# Reshaping a minibinder against a DOMON-like protein

The target, a DOMON-like domain-containing protein from Pseudomonadota, or possibly one domain of it: MPARLPACLSLQPHPANPATAVDAVAVSVDLGADGGLQLRYTLSHDGRLRIPPARPPGAADGLWAHTCCEVFVAVAGDTAYREFNFSPSGQWAVYDFADYRRRAPDTALPPPRVDSHDDGTALHLSATLPATALPAVPRGRLLMLGLSVVSEDADGALQYWALRHPTAQADFHDRRSFALALALPAATTREHA

The starting design, a 63-residue minibinder: MSEKIDFQFEVYEPDEYGNLEEPIGLAFPGVESKEEAIKLVKDNLKDLSKETLEKIFKKIRES

Structure prediction before any mutation:
Amino acid sequence: MPARLPACLSLQPHPANPATAVDAVAVSVDLGADGGLQLRYTLSHDGRLRIPPARPPGAADGLWAHTCCEVFVAVAGDTAYREFNFSPSGQWAVYDFADYRRRAPDTALPPPRVDSHDDGTALHLSATLPATALPAVPRGRLLMLGLSVVSEDADGALQYWALRHPTAQADFHDRRSFALALALPAATTREHA
Amino acid sequence: MSEKIDFQFEVYEPDEYGNLEEPIGLAFPGVESKEEAIKLVKDNLKDLSKETLEKIFKKIRES
């Protein structure tokens, strides 16, 4: 049986935007053998979740204005971080930041893969990040993940789900929300050529 | 061959902005010892409260 990373983590809705159509959000994170990440989001809903329709895979801006799954990654102690947005449409976005909400030049990265399926009671979204899409993590450092979701209900209202909400309004960019710490295995120590 | 510690856990910390409890997840695949896991937490997660850090250390020692 393959080893798995943390059990499904429950995200919390921000109290300034109380839950409506979605009553639970869970995220699981697995490491691939290549050092990439496999993310699985489950949004349990009552049928009033607004789900972006399928589109050709590709990069797009503004995905967070609708139902959208997100991961932020940073090396602990560094001010820089990277934001990934995954739409149920199959589109994605990747943004680099040098510091809190301060954009950095984007790095050419392999695209994430995004797949989703709504079964009528839950939206399931999976995102695959290849290892080279993650920042390099020096030995003795942790990779910090911020896991978050924007959910849009049938009335167009947005709710914001995250591991932690350190501010009075939702702010997924606050580094205190990057509340999953991963000690990544050193790939080079497993197999030397 | 290094001996690996393969564990994961959550601790819950009240948010000073009104959330009663929020999960903090930790996963240490391939870490070589509990002492290494504790050192990683001390070196990299300094912004957590002392109460939360003590909960994390207790869970590492007990795993």
């Amino acid at each position: 049986m393959p080893a798995r990373l943390p059990a499904c983590l429950s995200l919390q809705p921000h109290p300034a935007n109380p839950a409506t159509a979605v009553d639970a959000v869970a995220v699981s994170v697995d490491l691939g053998a290549d050092g990439g990440l496999q993310l699985r989001y489950t949004l349990s809903h009552d049928g009033r979740l607004r789900i972006p329709p399928a589109r050709p895979p590709g990069a797009a801006d503004g995905l967070w204005a609708h139902t959208c799954c997100e991961v932020f990654v940073a090396v602990a102690g560094d001010t820089a971080y990277r934001e990934f947005n995954f739409s149920p449409s199959g589109q994605w976005a990747v943004y680099d930041f040098a510091d809190y909400r301060r954009r950095a030049p984007d790095t050419a990265l392999p695209p994430p893969r995004v797949d989703s399926h709504d079964d009528g009671t839950a939206l399931h979204l999976s995102a695959t990040l290849p290892a080279t899409a993650l920042p390099a993590v020096p030995r003795g450092r942790l990779l910090m993940l911020g896991l978050s979701v924007v959910s849009e209900d049938a009335d167009g209202a947005l709710q914001y789900w995250a591991l932690r909400h350190p501010t009075a309004q939702a702010d997924f960019h606050d580094r205190r929300s990057f509340a999953l710490a991963l000690a990544l295995p050193a790939a080079t120590t497993r197999e030397h050529a | 061959m290094s001996e690996k510690i393969d564990f994961q856990f959550e601790v819950y910390e009240p948010d000073e902005y009104g959330n009663l409890e929020e999960p903090i997840g930790l996963a240490f695949p391939g870490v070589e010892s509990k002492e290494e896991a504790i050192k990683l937490v001390k070196d990299n997660l300094k912004d957590l409260s002392k109460e939360t850090l003590e909960k994390i250390f207790k869970k590492i020692r007990e795993s």

The site centers on the target strand running from Ala179 to Ala183, which pairs with the binder's second strand through backbone hydrogen bonds. The binder's first strand reaches the target's Leu5 and Leu9, its helix rests near Leu142, and an acidic side chain meets the target's Arg164.

All structures and binding effects here are predicted by computation, and none has been measured. Each trial mutates the parent, meaning the best design so far, and is compared with it.

## The paired strand and its neighbors

Trial 1 combines Q8E, E21D and N44L. The binder's Gln8 lies against the target's Leu5 and Pro6 and hydrogen-bonds to the Leu5 backbone, while its Glu21 has no regular partner. Its Asn44 touches the target's Ala76, Arg141 and Leu142 and bonds to the Gly140 backbone.

The combination is predicted to be deleterious, and no reliable pose emerges. Leucine cannot reproduce asparagine's side-chain hydrogen bond, which may matter, but the three mutations cannot be separated.

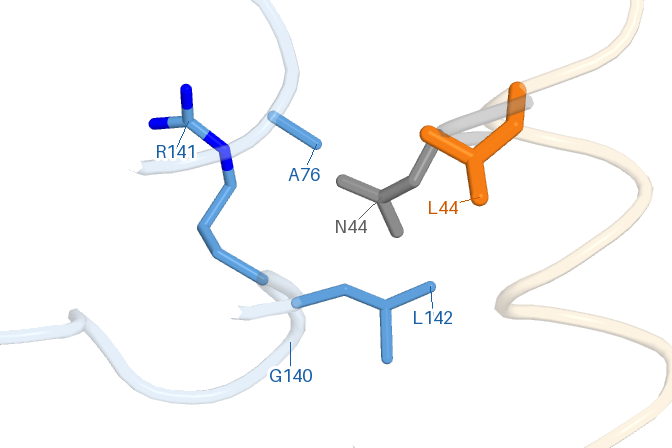
N44L laid onto the parent's pose, with the old side chain in gray, the new one in orange and the target's Ala76, Gly140, Arg141 and Leu142 in blue. Here and below, any dashes link polar atoms that lie close in one sampled model; the description keeps to bonds found in a majority of the models.

Trial 2 makes one mutation, L26I, in the binder's second strand, where Leu26 rests on the target's Ala181.

It is predicted to be strongly beneficial and gives a new parent. Ile26 only grazes the target's Leu180 and Ala181, but the binder's Phe28 gains contact with Leu142 and Ala181, and its Asn44 adds a bond to the Leu142 backbone. Beta-branched residues favor strands, so isoleucine may act by settling this strand and positioning its neighbors.

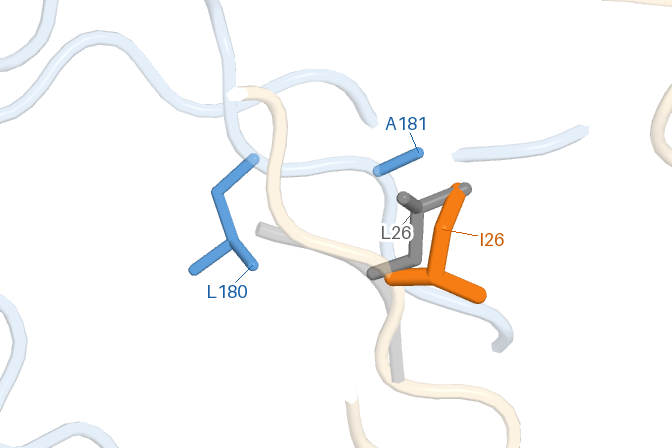
L26I beside the target's Leu180 and Ala181.

Trial 3 pairs F9A with A27R. The binder's Phe9 makes no lasting target contact, while its Ala27 touches the target's Leu5 and forms backbone bonds with Ala181 and Ala183.

The prediction is strongly deleterious. Arg27 keeps those bonds and reaches the target's Ala7, Val29, Leu180 and Leu182, but the binder shifts and loses its contacts with Arg164. A charge among these nonpolar residues is probably costly, and removing Phe9 could also weaken the binder's fold.

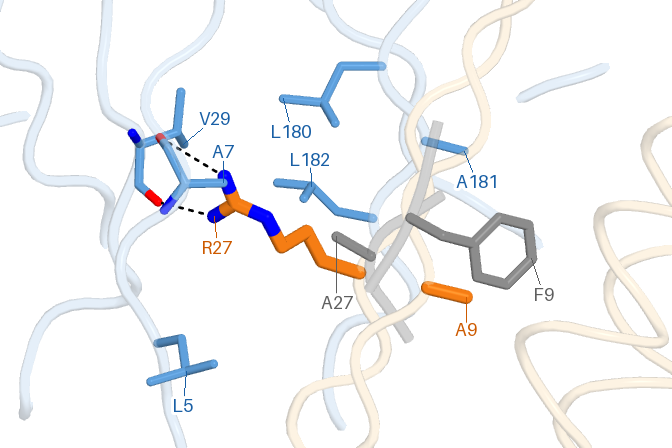
A27R and F9A, with the target's Leu5, Ala7, Val29, Leu180 and Leu182.

## Around the target's Arg164 and Leu9

In trial 4, E22D shortens the binder's Glu22, which lies against the target's Arg164 and forms a salt bridge with it.

This is predicted to be neutral, and the parent stays. Asp22 keeps both interactions, suggesting that the flexible arginine accommodates either length.

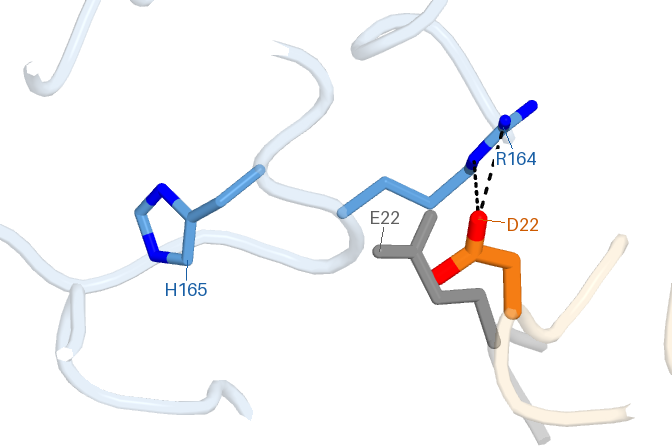
E22D near the target's Arg164 and His165.

Trial 5 introduces E10K and P23A. The binder's Glu10 sits on the target's Leu9, and its Pro23 brushes Leu163 and Ala179.

Together they are predicted to be strongly deleterious. Lys10 keeps the Leu9 contact and bonds to the target's Cys8 backbone, while Ala23 makes only glancing contacts. The pose moves and the salt bridges to Arg164 disappear. Either the charge reversal or the loss of proline's rigidity could be responsible.

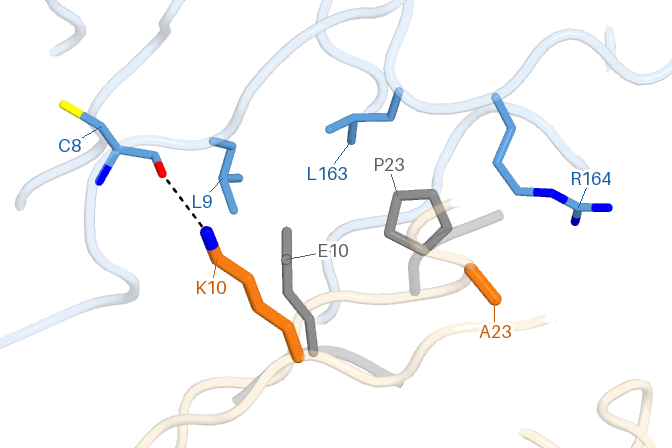
P23A and E10K, with the target's Cys8, Leu9, Leu163 and Arg164.

Trial 6 changes a binder loop with D15E and E16W. Asp15 has no consistent partner, and Glu16 forms a salt bridge with the target's Arg176.

A strongly deleterious effect is predicted. Glu15 stays free, while Trp16 settles against the target's His14, Pro15 and His165. The binder moves, its Glu10 leaving Leu9 and its Glu22 leaving Arg164. The large ring may find its new surface at the expense of the existing fit.

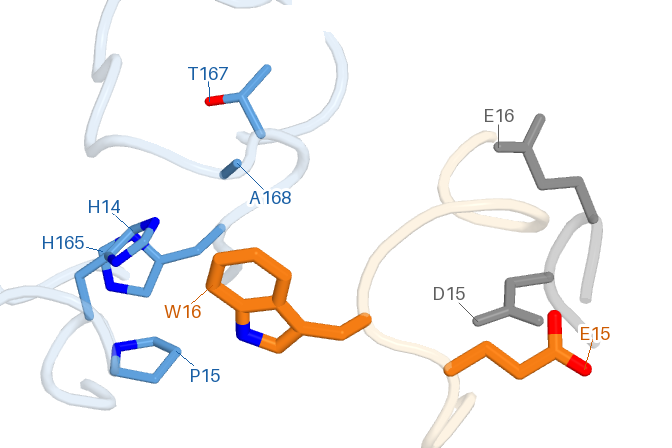
E16W and D15E, with the parent laid onto the new pose, near the target's His14, Pro15 and His165.

Trial 7 brings together Q8V, E16N and E22Y. The binder's Gln8 touches the target's Leu5, while its Glu16 and Glu22 pair with Arg176 and Arg164, respectively.

The set is predicted to be beneficial, and all three mutations are carried forward. Val8 contacts the target's Ala3, Arg4, Leu5 and Ala7, Tyr22 lies against Gln12 and Arg164, and Asn16 has no regular partner. Broader packing plausibly outweighs the two lost salt bridges, though no single mutation can take the credit.

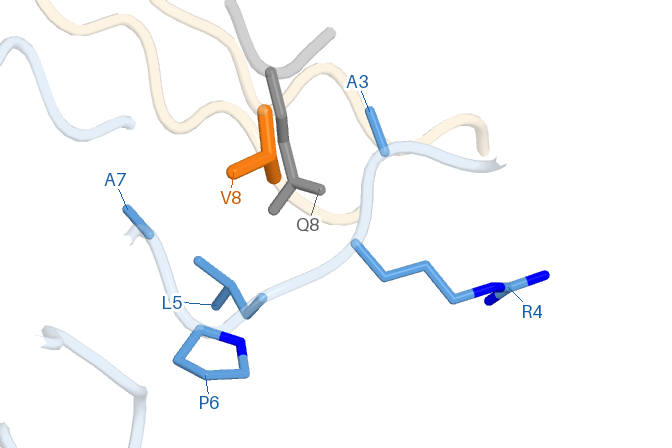
Q8V beside the target's Ala3, Arg4, Leu5, Pro6 and Ala7.

Trial 8 tests E13K and Y17I. The binder's Glu13 forms a salt bridge with the target's Arg164, and its Tyr17 has no steady contact.

This pair is predicted to be strongly deleterious. Neither new residue engages the target, and in the shifted pose the binder's Phe28 leaves Leu142 and Ala181. Repulsion between Lys13 and the arginine is one possible cause, although Y17I may contribute.

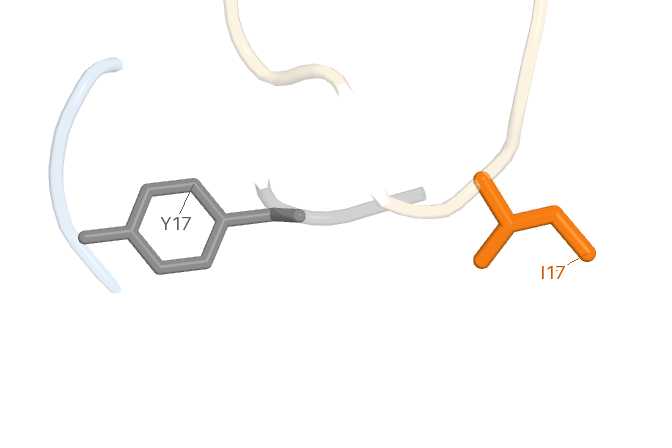
Y17I with the parent laid onto the new pose, and no target residue close enough to draw.

## The helix and the surface around the target's Leu142

Trial 9 combines Y22M and N44F. The binder's Tyr22 rests on the target's Gln12 and Arg164. Its Asn44 touches Ala76, Arg141 and Leu142 and bonds to the backbones of Gly140 and Leu142.

The result is predicted to be strongly deleterious, with no trustworthy pose to inspect. As in trial 1, a nonpolar residue replaces Asn44, which suggests that its hydrogen bonds matter, but losing Tyr22 may also hurt.

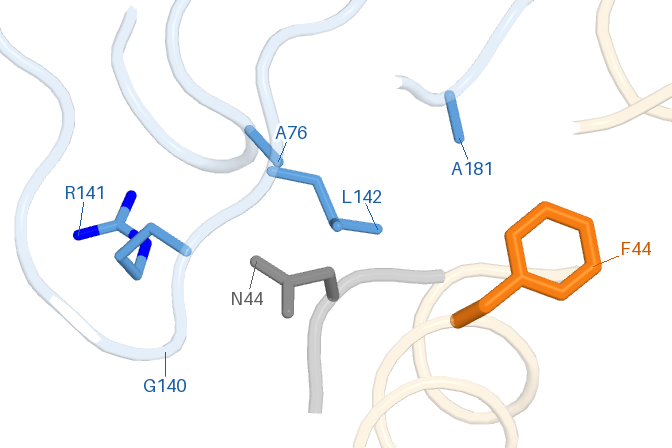
N44F laid onto the parent's pose, near the target's Ala76, Gly140, Arg141 and Leu142.

Trial 10 makes E10Y and F28I. The binder's Glu10 only skims the target's Cys8 and Leu9, whereas its Phe28 spans Leu142, Ala181 and Ala183.

These mutations are predicted to be deleterious. Tyr10 contacts the target's Leu5, Pro6 and Leu9, but Ile28 retains only Ala183. Isoleucine probably lacks the reach to cover the patch that the ring spans.

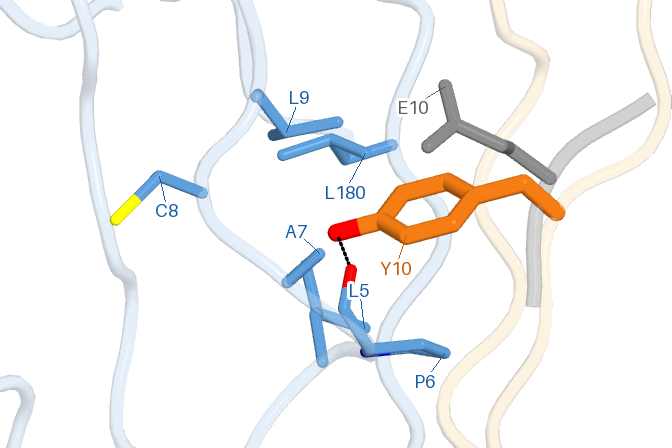
E10Y with the target's Leu5, Pro6, Cys8 and Leu9.

Trial 11 applies I24V, L40I and N44E. The binder's Ile24 grazes the target's Ala179, its Leu40 lies on Gly140 and Leu142, and its Asn44 bonds to both of those backbones.

The trio is predicted to be strongly deleterious. Val24 gains a backbone bond with Ala179, and Ile40 keeps the leucine's partners. Glu44 forms a salt bridge with the target's Arg141 and keeps the Leu142 bond, but loses Gly140 and Ala76 as the pose shifts. The longer, charged residue may fit less well than asparagine, or the beta-branched Ile40 may disturb the helix.

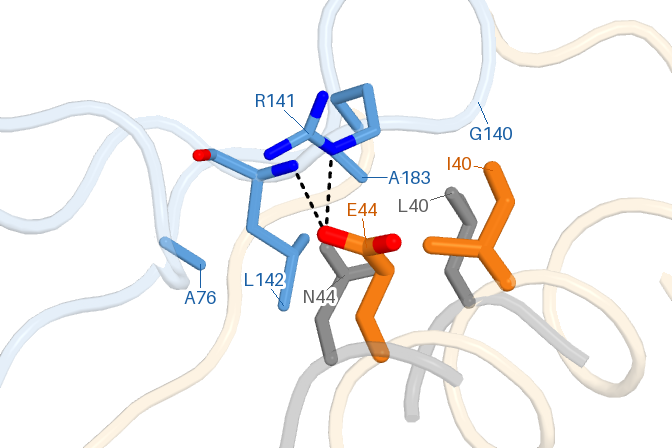
N44E and L40I near the target's Ala76, Gly140, Arg141 and Leu142.

## The binder's loop and the edge of the site

Trial 12 pairs Y17N with I24V. The binder's Tyr17 has no persistent contact, and its Ile24 just reaches the target's Ala179.

The predicted effect is neutral, so neither is kept. Asn17 brushes the target's His165, Pro166 and Thr167, and Val24 still grazes Ala179. The binder's Asp15 takes over from Glu13 in pairing with Arg164. This tolerance suggests that I24V is not the main problem in trial 11.

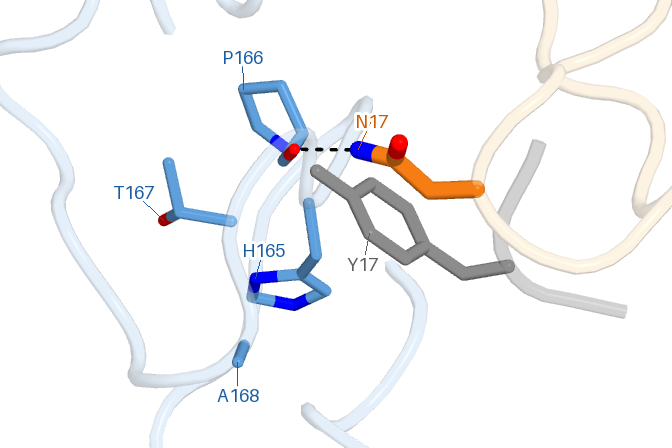
Y17N near the target's His165, Pro166, Thr167 and Ala168.

Trial 13 restores the starting residue with N16E, replacing the binder's Asn16, which has no steady partner.

The reversal is predicted to be neutral, and Asn16 stays. Glu16 does not recover its salt bridge with the target's Arg176. The gain in trial 7 therefore more likely comes from Val8, Tyr22 or both.

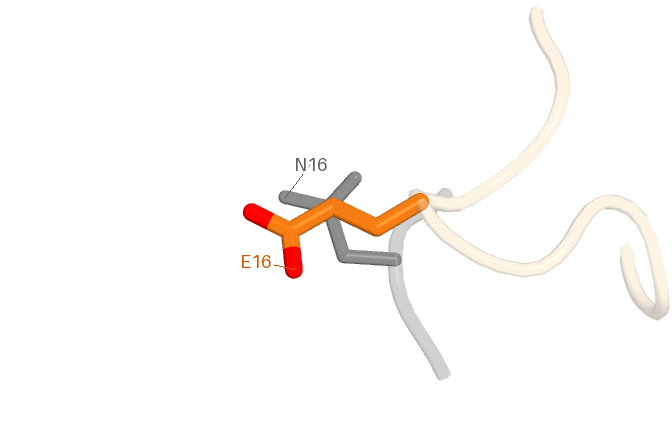
N16E, with no target residue near enough to be drawn.

## The far end of the paired strand

Trial 14 introduces E13V and P29Y. The binder's Glu13 pairs with the target's Arg164, and its Pro29 touches Leu5 and Leu31.

The pair is predicted to be beneficial and becomes the parent. Tyr29 lies against the target's Arg4, Leu31, Leu182 and Pro185, hydrogen-bonds to the Leu5 backbone and forms a backbone bond with Ala183. Unlike proline, tyrosine has a backbone NH, which may help extend the strand pairing. Val13 makes no regular contact, but the binder's Asp15 picks up Arg164. Tyr29 looks like the main contributor, though it is not tested alone here.

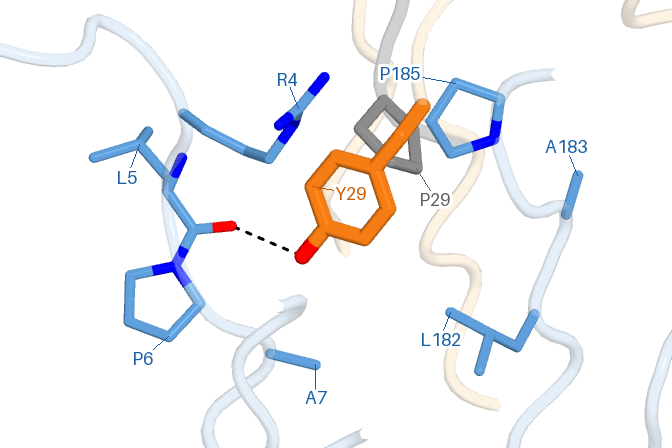
P29Y among the target's Arg4, Leu5, Leu182, Ala183 and Pro185.

Trial 15 removes only a hydroxyl group, with Y29F. The binder's Tyr29 touches the target's Arg4, Leu31, Leu182 and Pro185 and bonds to the backbones of Leu5 and Ala183.

The mutation is predicted to be strongly deleterious. Phe29 keeps Arg4, Leu31 and the Ala183 bond, but loses the Leu5 bond and the contacts with Leu182 and Pro185. The binder's Pro23 and Phe28 also lose packing. The hydroxyl appears to anchor the ring and, through it, the strand.

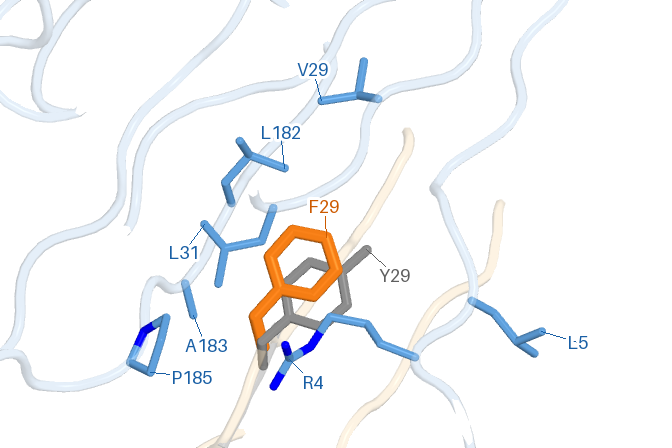
Y29F with the target's Arg4, Leu5, Leu31, Leu182 and Pro185.

Trial 16 combines N19E, Y22E and Y29P. The binder's Asn19 touches the target's Gln12, its Tyr22 rests on Arg164, and its Tyr29 sits between Leu5 and Pro185.

Strongly deleterious is again the prediction, and the pose is too uncertain to interpret. Losing Tyr29 is a likely cause given trial 15, though the two added negative charges could contribute.

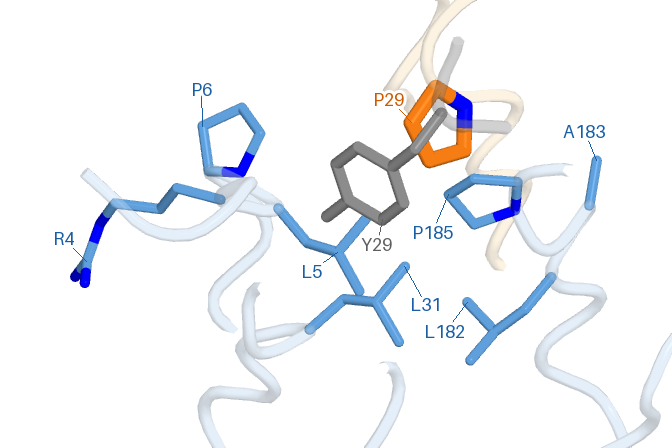
Y29P near the target's Arg4, Leu5, Leu31, Leu182 and Pro185.

Trial 17 makes D15E, A27W and L40W. The binder's Asp15 pairs with the target's Arg164, its Ala27 forms backbone bonds with Ala181 and Ala183, and its Leu40 lies on Gly140 and Leu142.

The combination is predicted to be strongly deleterious. Trp27 reaches the target's Pro6, Leu9, Val29, Leu180 and Leu182, and Trp40 adds Ala183, but Glu15 loses the salt bridge. As the binder shifts, its Pro23 leaves Leu9 and Leu163 and its Phe28 leaves Leu142. The large rings probably displace a fit that was already close.

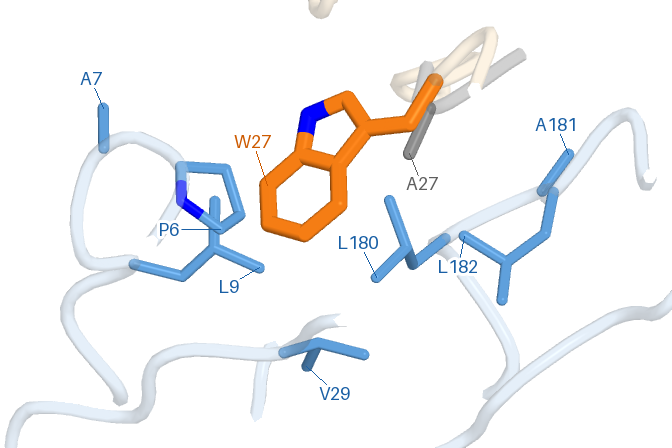
A27W among the target's Pro6, Leu9, Val29, Leu180 and Leu182.

## What this target wants from a binder

The best design comes from trial 14 and carries Q8V, E13V, E16N, E22Y, L26I and P29Y. It is predicted to bind far better than the starting design, and its modelled interface is confident.

Its sequence: MSEKIDFVFEVYVPDNYGNLEYPIGIAFYGVESKEEAIKLVKDNLKDLSKETLEKIFKKIRES

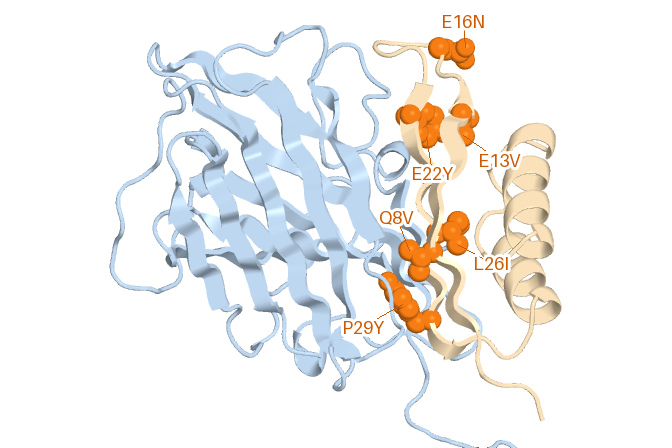
The final complex, with the target in pale blue, the binder in pale orange and side chains that differ from the start as orange spheres.

The predictions favor a binder strand whose Gly25, Ala27 and Tyr29 pair through their backbones with the target's Ala179, Ala181 and Ala183. The clearest side-chain preferences, each supported by a single mutation, are isoleucine over leucine at binder position 26 and tyrosine over phenylalanine at 29, where the hydroxyl can reach the target's Leu5 backbone.

Other preferences rest on combined mutations and are less certain. Around the target's Leu142, the predictions favor the binder's aromatic Phe28, aliphatic Leu40 and hydrogen-bonding Asn44. They also favor nonpolar Val8 near the target's N-terminus, Pro23 against Leu9 and Leu163, and Tyr22 on Arg164, with a nearby acidic residue such as Asp15 supplying a salt bridge.

The changes to avoid, as predicted, are bulky or charged side chains at binder position 27, lysine at 10 or 13, tryptophan at 16 or 40, and replacement of Asn44. Variants that add contacts while displacing the binder fare poorly, so new packing looks most useful when it preserves the existing pose.